# Nanobody design against an Aureispira SET domain-containing protein

The binder covers a surface of strands and loops, mixing aromatic, polar and charged side chains, on a SET domain-containing protein from an unclassified Aureispira. It is a nanobody (VHH), numbered sequentially along its chain.

Target sequence, possibly one domain of the protein: MSQQIPHIFVAHSTLHGQGVFTGAKINAGSIIEICPILYLPKNDIVALQTTIINDYYFEWGTNLDAGALALGYGSIYNHSFKPNAYYNVDMENNTLSIYALRTITPGDEITINYNGDPEDDSPLWFESK

Starting nanobody: QVQLQESGGGLVQPGGSLRLSCAASGSDHEIINMGWYRQTPGNQRELVATIFSGGNTKYADSLKGRFTISRENAENTVYLQMNSLKPEDTAIYYCKYMDVEPDEDYRSYWGQGTQVTVSS

Modelled complex:
Amino acid sequence: MSQQIPHIFVAHSTLHGQGVFTGAKINAGSIIEICPILYLPKNDIVALQTTIINDYYFEWGTNLDAGALALGYGSIYNHSFKPNAYYNVDMENNTLSIYALRTITPGDEITINYNGDPEDDSPLWFESK
Amino acid sequence: QVQLQESGGGLVQPGGSLRLSCAASGSDHEIINMGWYRQTPGNQRELVATIFSGGNTKYADSLKGRFTISRENAENTVYLQMNSLKPEDTAIYYCKYMDVEPDEDYRSYWGQGTQVTVSS
Repeated sequence: MSQQIPHIFVAHSTLHGQGVFTGAKINAGSIIEICPILYLPKNDIVALQTTIINDYYFEWGTNLDAGALALGYGSIYNHSFKPNAYYNVDMENNTLSIYALRTITPGDEITINYNGDPEDDSPLWFESK
Repeated sequence: QVQLQESGGGLVQPGGSLRLSCAASGSDHEIINMGWYRQTPGNQRELVATIFSGGNTKYADSLKGRFTISRENAENTVYLQMNSLKPEDTAIYYCKYMDVEPDEDYRSYWGQGTQVTVSS
């Protein structure tokens, strides 16, 4: 299952590379996108460690030893420690969903905290390098 | 308004087990996560475990394998199963709850805490 609200779009981000933006107001608590995932078995994760994909997949599986590449715009949302959105994983249906954490103003970039918890200010692994 | 009721703390011998529970009431919004933190005197609260609305979990590295967080969705209740308890696990354990209030913002709530004491 996939779903994407109207008026979100990809554009150049002042944060990093490309980002996802909204042309319309998004109310707090609203769903923004349901992203299907491309499942990455454990052996694929090992093979991908030297590729750019290593920086984009989410941990997945009951033992968290597999990965998922979020499709749709799911791998384009940029990180913020003051995010306006959050993500929720559904391992039963193999989706990653983006929800508004607070009301998002037209023109704003939609951001998530890659640590999962919007209040988790732990350094990201790629920032430690 | 959300109310959090923690229970299950107490005095236990080293090597023993306890099961903490946290029941959330008054919530009619979508949960982002629920979890457990602990605090010793003079220190900041530290993460123990979090369970997210999708069922995935996160644990503090030092507690991996000894503690298990679980959730009963029908009653908005999370549990922390604590096994192989050690004196250094002595702390006040706090429940944390996070949701989004529609058309407003997200919210975080903390319980009052439950004391866990591990001593011989």

All structures here, and all verdicts on binding, come from computation rather than measurement. Each step mutates the template, meaning the best design so far.

## S53L+E104D+Y106L

S53L+E104D+Y106L is classified as strongly affinity-reducing in the prediction. In the template, CDR2 Ser53 hydrogen-bonds to target Asn88, and CDR3 Glu104 is peripheral. Binder Tyr106 pairs backbones with target Leu101, rests against Leu101, Arg102 and Glu119, and hydrogen-bonds to Glu119. Leucine cannot make either side-chain hydrogen bond, a possible cause, but the variant cannot be placed reliably.

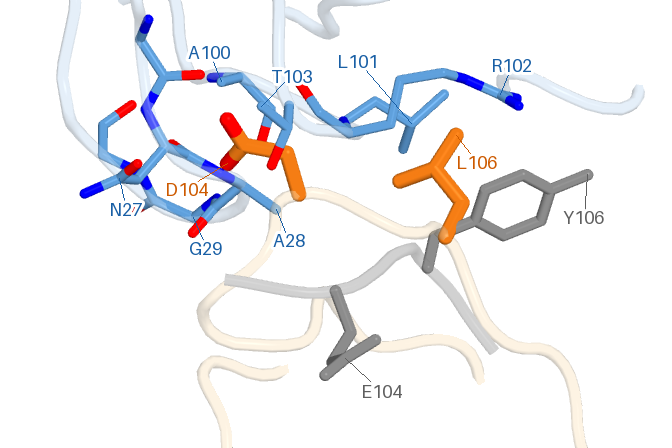
Y106L and E104D laid onto the earlier pose near target Ala28, Leu101 and Arg102, with old side chains gray, new ones orange and target residues blue. The close-ups each come from a single predicted structure, whose polar contacts are dashed; the text counts only contacts that most of the models share.

## E30R+E101K+D103G

Computed scoring places E30R+E101K+D103G above the template. In CDR1, Glu30 has no stable partner, whereas Arg30 lies against target Tyr99, plausibly because arginine suits an aromatic face. In CDR3, position 101 only grazes target Ala28 before and after. Gly103 gives up the aspartate's hydrogen bonds to target Asn27 and Ala28, and binder Tyr106 leaves target Arg102. No single mutation can be credited, and all three enter the template.

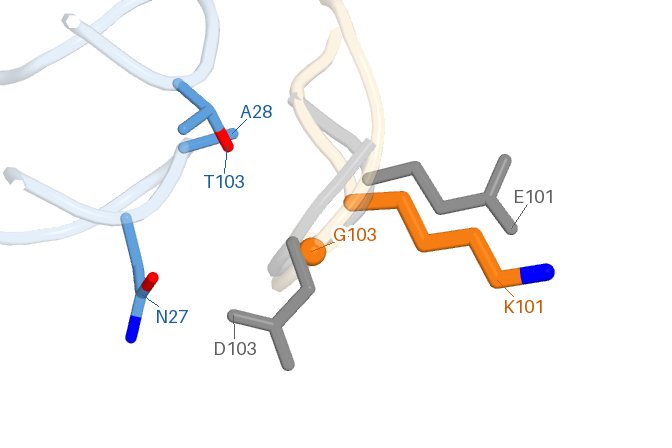
D103G and E101K beside target Asn27, Ala28 and Thr103.

## I32F+Y106F+S108A

The predicted affinity conferred by I32F+Y106F+S108A trails far behind the template's. No dependable pose emerges. The variant removes the hydroxyls through which binder Tyr106 and Ser108 bond to target Glu119. It also puts a larger ring where CDR1 Ile32 fits against target Tyr86 and Pro118, so lost bonds or crowding could be responsible.

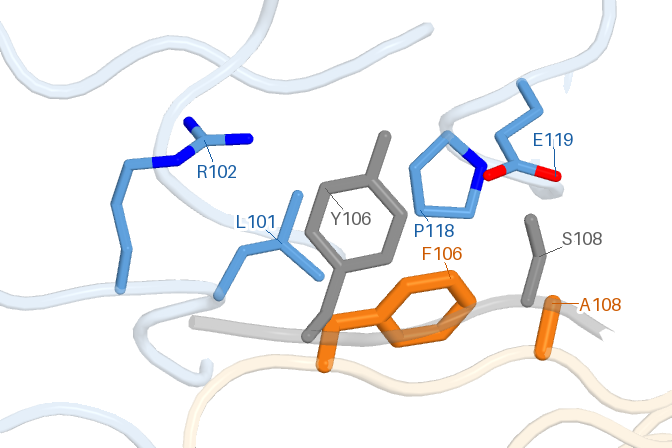
Y106F and S108A with target Leu101, Arg102, Pro118 and Glu119.

## M98V+S108A

After M98V+S108A, the binder is expected to lose affinity relative to the template. CDR3 Met98 spans target Pro118 and Glu119, but the shorter valine keeps only Pro118, and Ala108 cannot hydrogen-bond to Glu119. Gains elsewhere, including a salt bridge from binder Asp105 to target Arg102, apparently fail to offset the looser hold on Glu119.

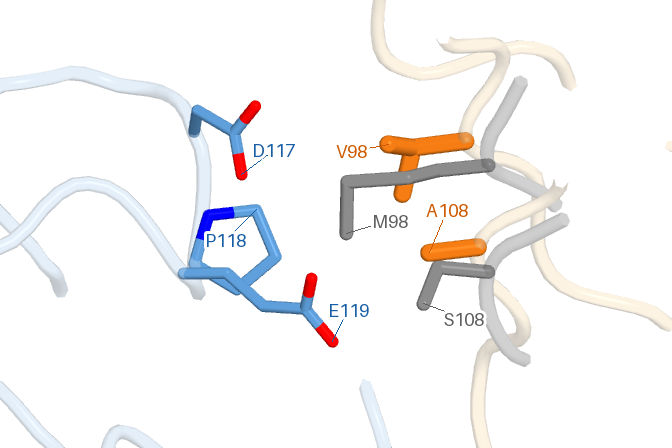
M98V and S108A near target Asp117, Pro118 and Glu119.

## R30L+V100Y+K101Y

With R30L+V100Y+K101Y, the binder is predicted to bind much more loosely. The template's Val100 nestles against target Ala28, Gly29 and Leu101, where tyrosine may be too large. The arginine facing target Tyr99 also goes, as does the marginal binder Lys101. Without a trustworthy pose, the cause stays open.

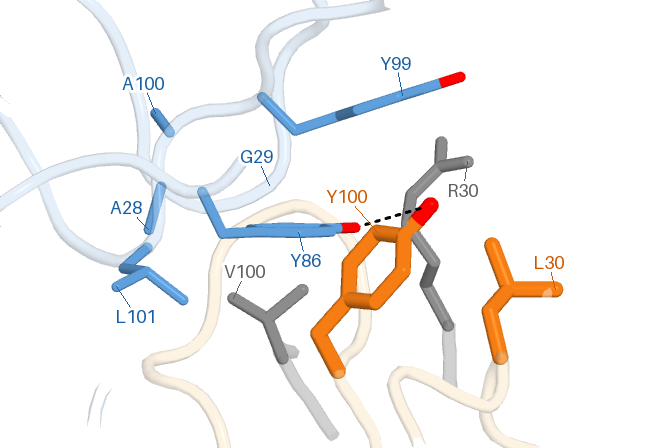
V100Y and R30L among target Ala28, Gly29, Tyr86, Tyr99 and Leu101.

## R30H+F52N

Due to R30H+F52N, the modelled interaction is severely undermined. Binder His30 does not keep the contact with target Tyr99. In CDR2, Phe52 covers target Gly116 and Asp117, whereas Asn52 bonds to target Asn88, which loses its bond to the binder's Gly54 backbone. Binder Asn56 gains a bond to the target's Val89 backbone, but these polar contacts seem a poor trade for the lost packing.

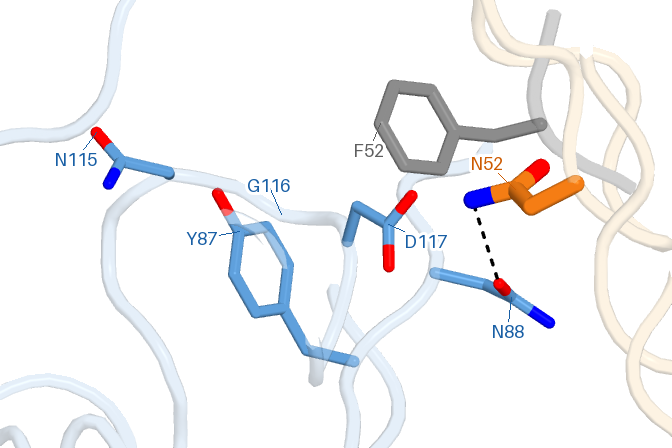
F52N with target Asn88, Gly116 and Asp117.

## R30I+F52Y+Y106I

The prediction classes R30I+F52Y+Y106I as sharply affinity-reducing. Isoleucine offers neither the reach of binder Arg30 toward target Tyr99 nor the hydroxyl of Tyr106 for target Glu119. No credible pose is found, so the effect of adding a hydroxyl to the ring at binder position 52 is unknown.

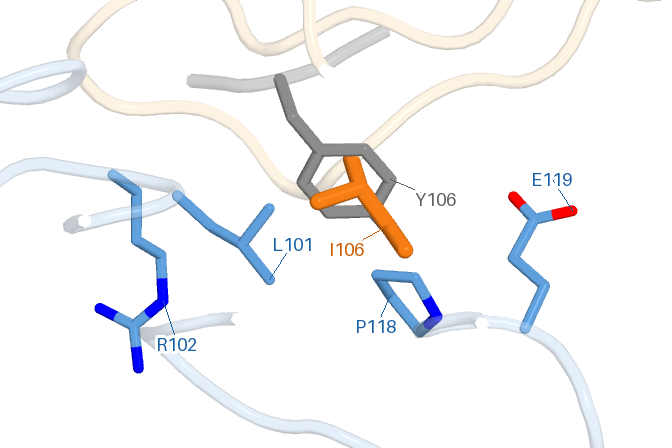
Y106I beside target Leu101, Arg102, Pro118 and Glu119.

## K58R+G103D

K58R+G103D scores about level with the template in predicted binding. CDR2 Arg58 keeps the lysine's salt bridge to target Asp120 but drops its hydrogen bond to Asn115, suggesting that charge matters most here. The restored binder Asp103 only skims the target, without its original hydrogen bonds. The template is unchanged.

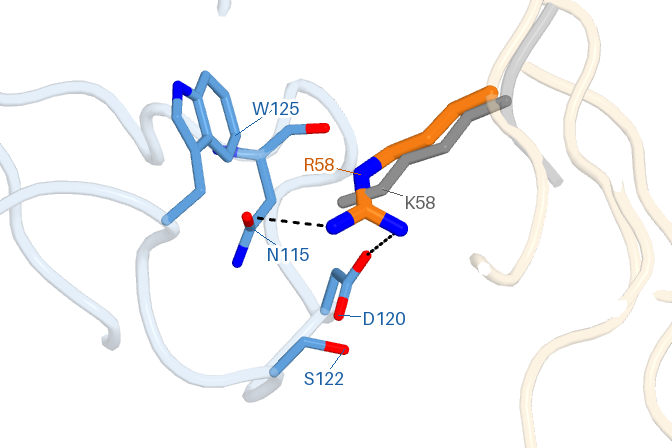
K58R near target Asn115, Asp120 and Trp125.

## S53G+P102L

The computed affinity of S53G+P102L exceeds the template's. Binder Gly53 surrenders the serine's hydrogen bond to target Asn88. In CDR3, Pro102 only brushes target Ala28, whereas Leu102 settles against target Ser30. Binder Arg30 gains a bond to the target's Gly29 backbone, while Val100 leaves target Ala28. Leucine's reach and freer backbone may help, though its effect is not isolated. Both mutations join the template.

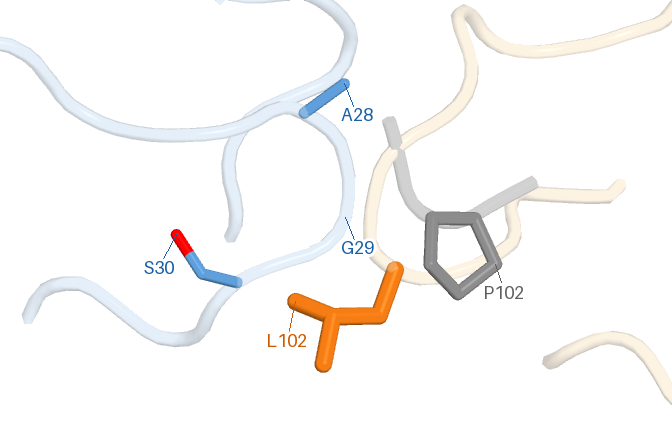
P102L beside target Ala28, Gly29 and Ser30.

## R30I+F52Q

After R30I+F52Q, a loss in affinity is predicted. Binder Ile30 forfeits the arginine's contacts with target Tyr99 and the Gly29 backbone. Binder Gln52 bonds to the backbone of target Tyr87 and Val89 instead of covering Gly116 and Asp117, and Val100 slips off target Tyr86. Again, new hydrogen bonds do not appear to repay lost packing.

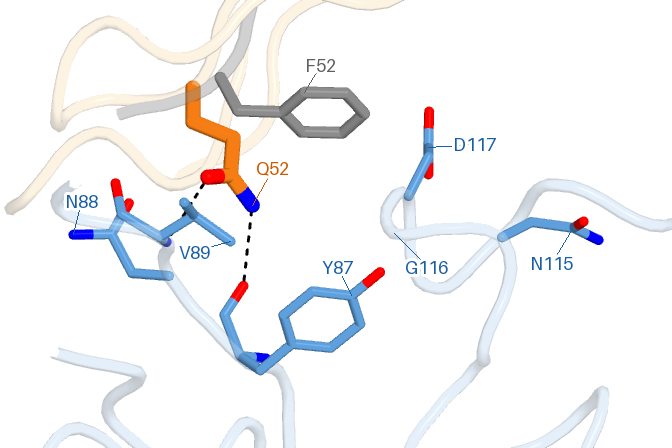
F52Q with target Tyr87, Val89, Gly116 and Asp117.

## R30K+N56Y+D105T

Once R30K+N56Y+D105T is introduced, modelled binding is far looser. CDR2 Tyr56 extends the asparagine's contact with target Val89 to Leu64 and Met91. However, binder Lys30 keeps Tyr99 without the bond to target Gly29, Thr105 largely withdraws from target Arg102, and Lys58 loses its salt bridge to target Asp120. These losses may outweigh the added hydrophobic contact.

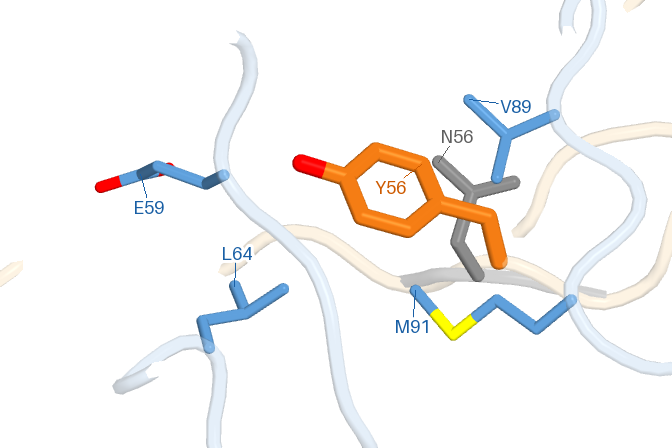
N56Y near target Leu64, Val89 and Met91.

## I32V+M98H

I32V+M98H is predicted to weaken the interaction greatly. The smaller binder Val32 keeps target Tyr86 but loses Pro118. Binder His98 retains the methionine's partners and adds a hydrogen bond to target Asp117, and other contacts appear nearby. The contacts do not explain so large a drop, although burying a polar ring could be costly.

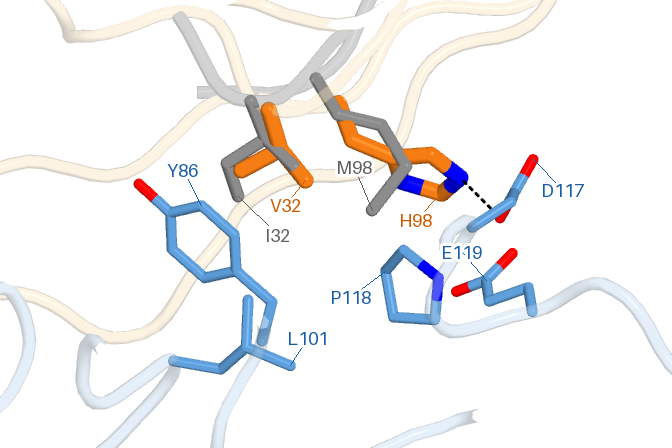
M98H and I32V among target Tyr86, Asp117, Pro118 and Glu119.

## T57G+S108G

T57G+S108G falls in the strongly affinity-reducing class by computation. CDR2 position 57 hardly meets target Leu64 either way, while binder Gly108 loses the serine's hydrogen bond to target Glu119. That loss, perhaps with extra backbone flexibility from the glycines, could account for the result.

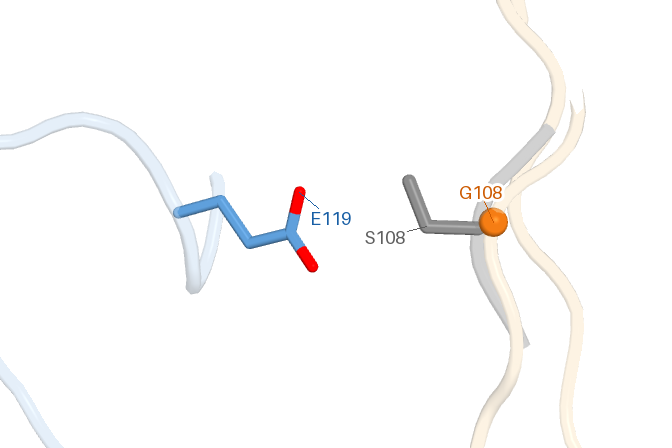
S108G beside target Glu119.

## K58Q+E104L

Predicted binding for K58Q+E104L sits far below the template's. Neutral glutamine cannot reproduce the salt bridge from binder Lys58 to target Asp120, while Glu104 has only glancing contact with target Ala28 and Leu101. The lost charge is a plausible cause, but the pose is too uncertain to tell.

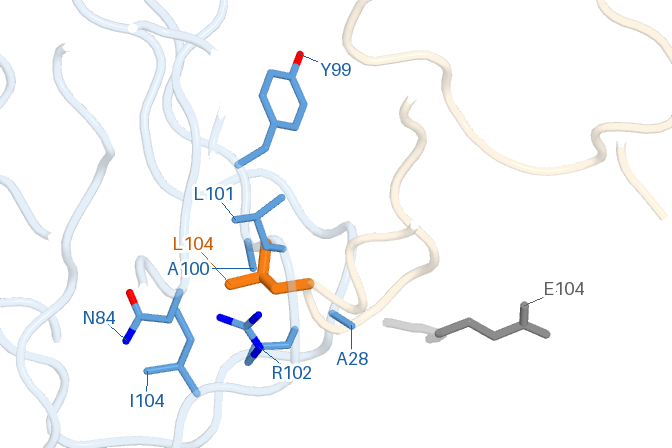
E104L laid onto the earlier pose near target Ala28, Leu101 and Arg102.

## D28I+H29G

The expected affinity with D28I+H29G surpasses the template's. Neither CDR1 position holds a lasting target contact before or after, so contacts do not explain the gain. An indirect effect on loop shape or charge is possible. Both mutations are carried forward.

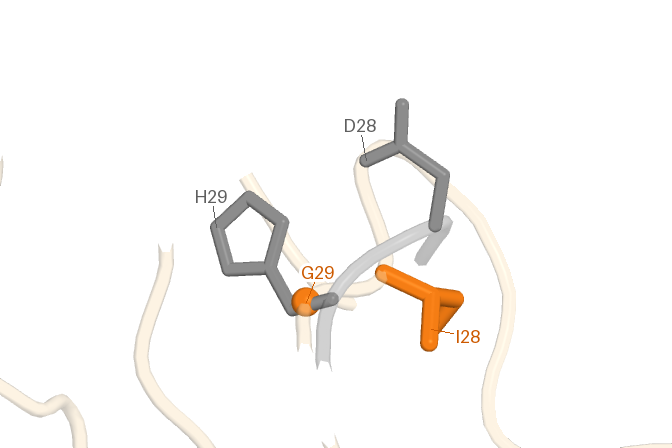
D28I and H29G, with no target residue close enough to draw.

## F52L+N56D+Y106K

After F52L+N56D+Y106K, the binder is expected to lose much of its affinity. It cannot be positioned with confidence. The rings facing target Gly116 and Leu101 are both gone, and a charge appears at binder position 56, near hydrophobic target Val89 and Met91. Any of these could contribute.

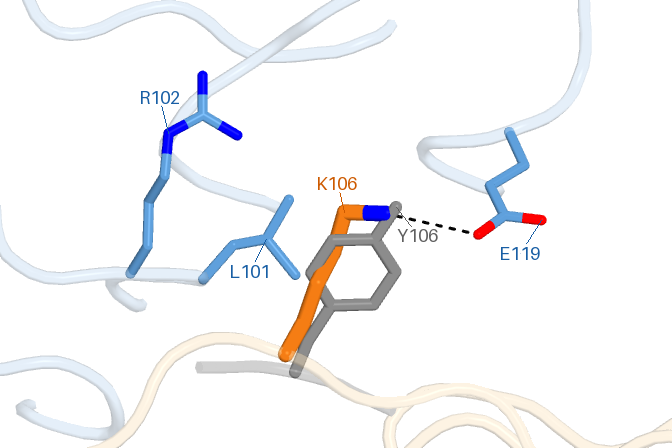
Y106K beside target Leu101, Arg102 and Glu119.

## The resulting design

The best design carries D28I+H29G+E30R+S53G+E101K+P102L+D103G. Its predicted binding is far better than the starting nanobody's, and its interface is modelled with confidence.

Final sequence: QVQLQESGGGLVQPGGSLRLSCAASGSIGRIINMGWYRQTPGNQRELVATIFGGGNTKYADSLKGRFTISRENAENTVYLQMNSLKPEDTAIYYCKYMDVKLGEDYRSYWGQGTQVTVSS

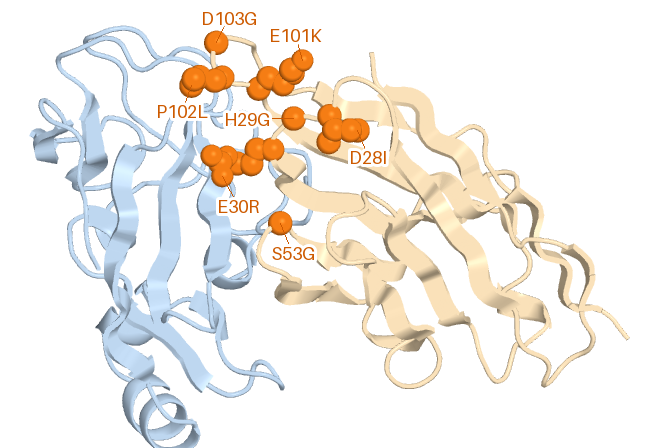
The final complex, with the target pale blue, the binder pale orange and side chains that differ from the start as orange spheres.

## What the predictions favor

The predictions favor a firm hold on the target's acidic loop from Asp117 to Asp120. Binder Tyr106 and Ser108 offer hydroxyls to Glu119, Asn33 bonds to Asp117, Lys96 pairs with both, and a positive residue at 58 meets Asp120.

Around these bonds, they favor close packing: binder Ile32 and Met98 on target Pro118, Phe52 over Gly116, Val100 and Tyr106 against Leu101, Leu102 by Ser30, and Arg30 against Tyr99. Backbone bonds from binder Gly54, Gly103 and Tyr106 reach target Asn88, Ala28 and Leu101, respectively.

Changes to avoid include removing the hydroxyls at binder positions 106 and 108, neutralizing 58, making 52 small and polar, replacing Arg30 or Met98, and resizing 32 or 100. Every step combines mutations, so these preferences for individual positions remain inferences.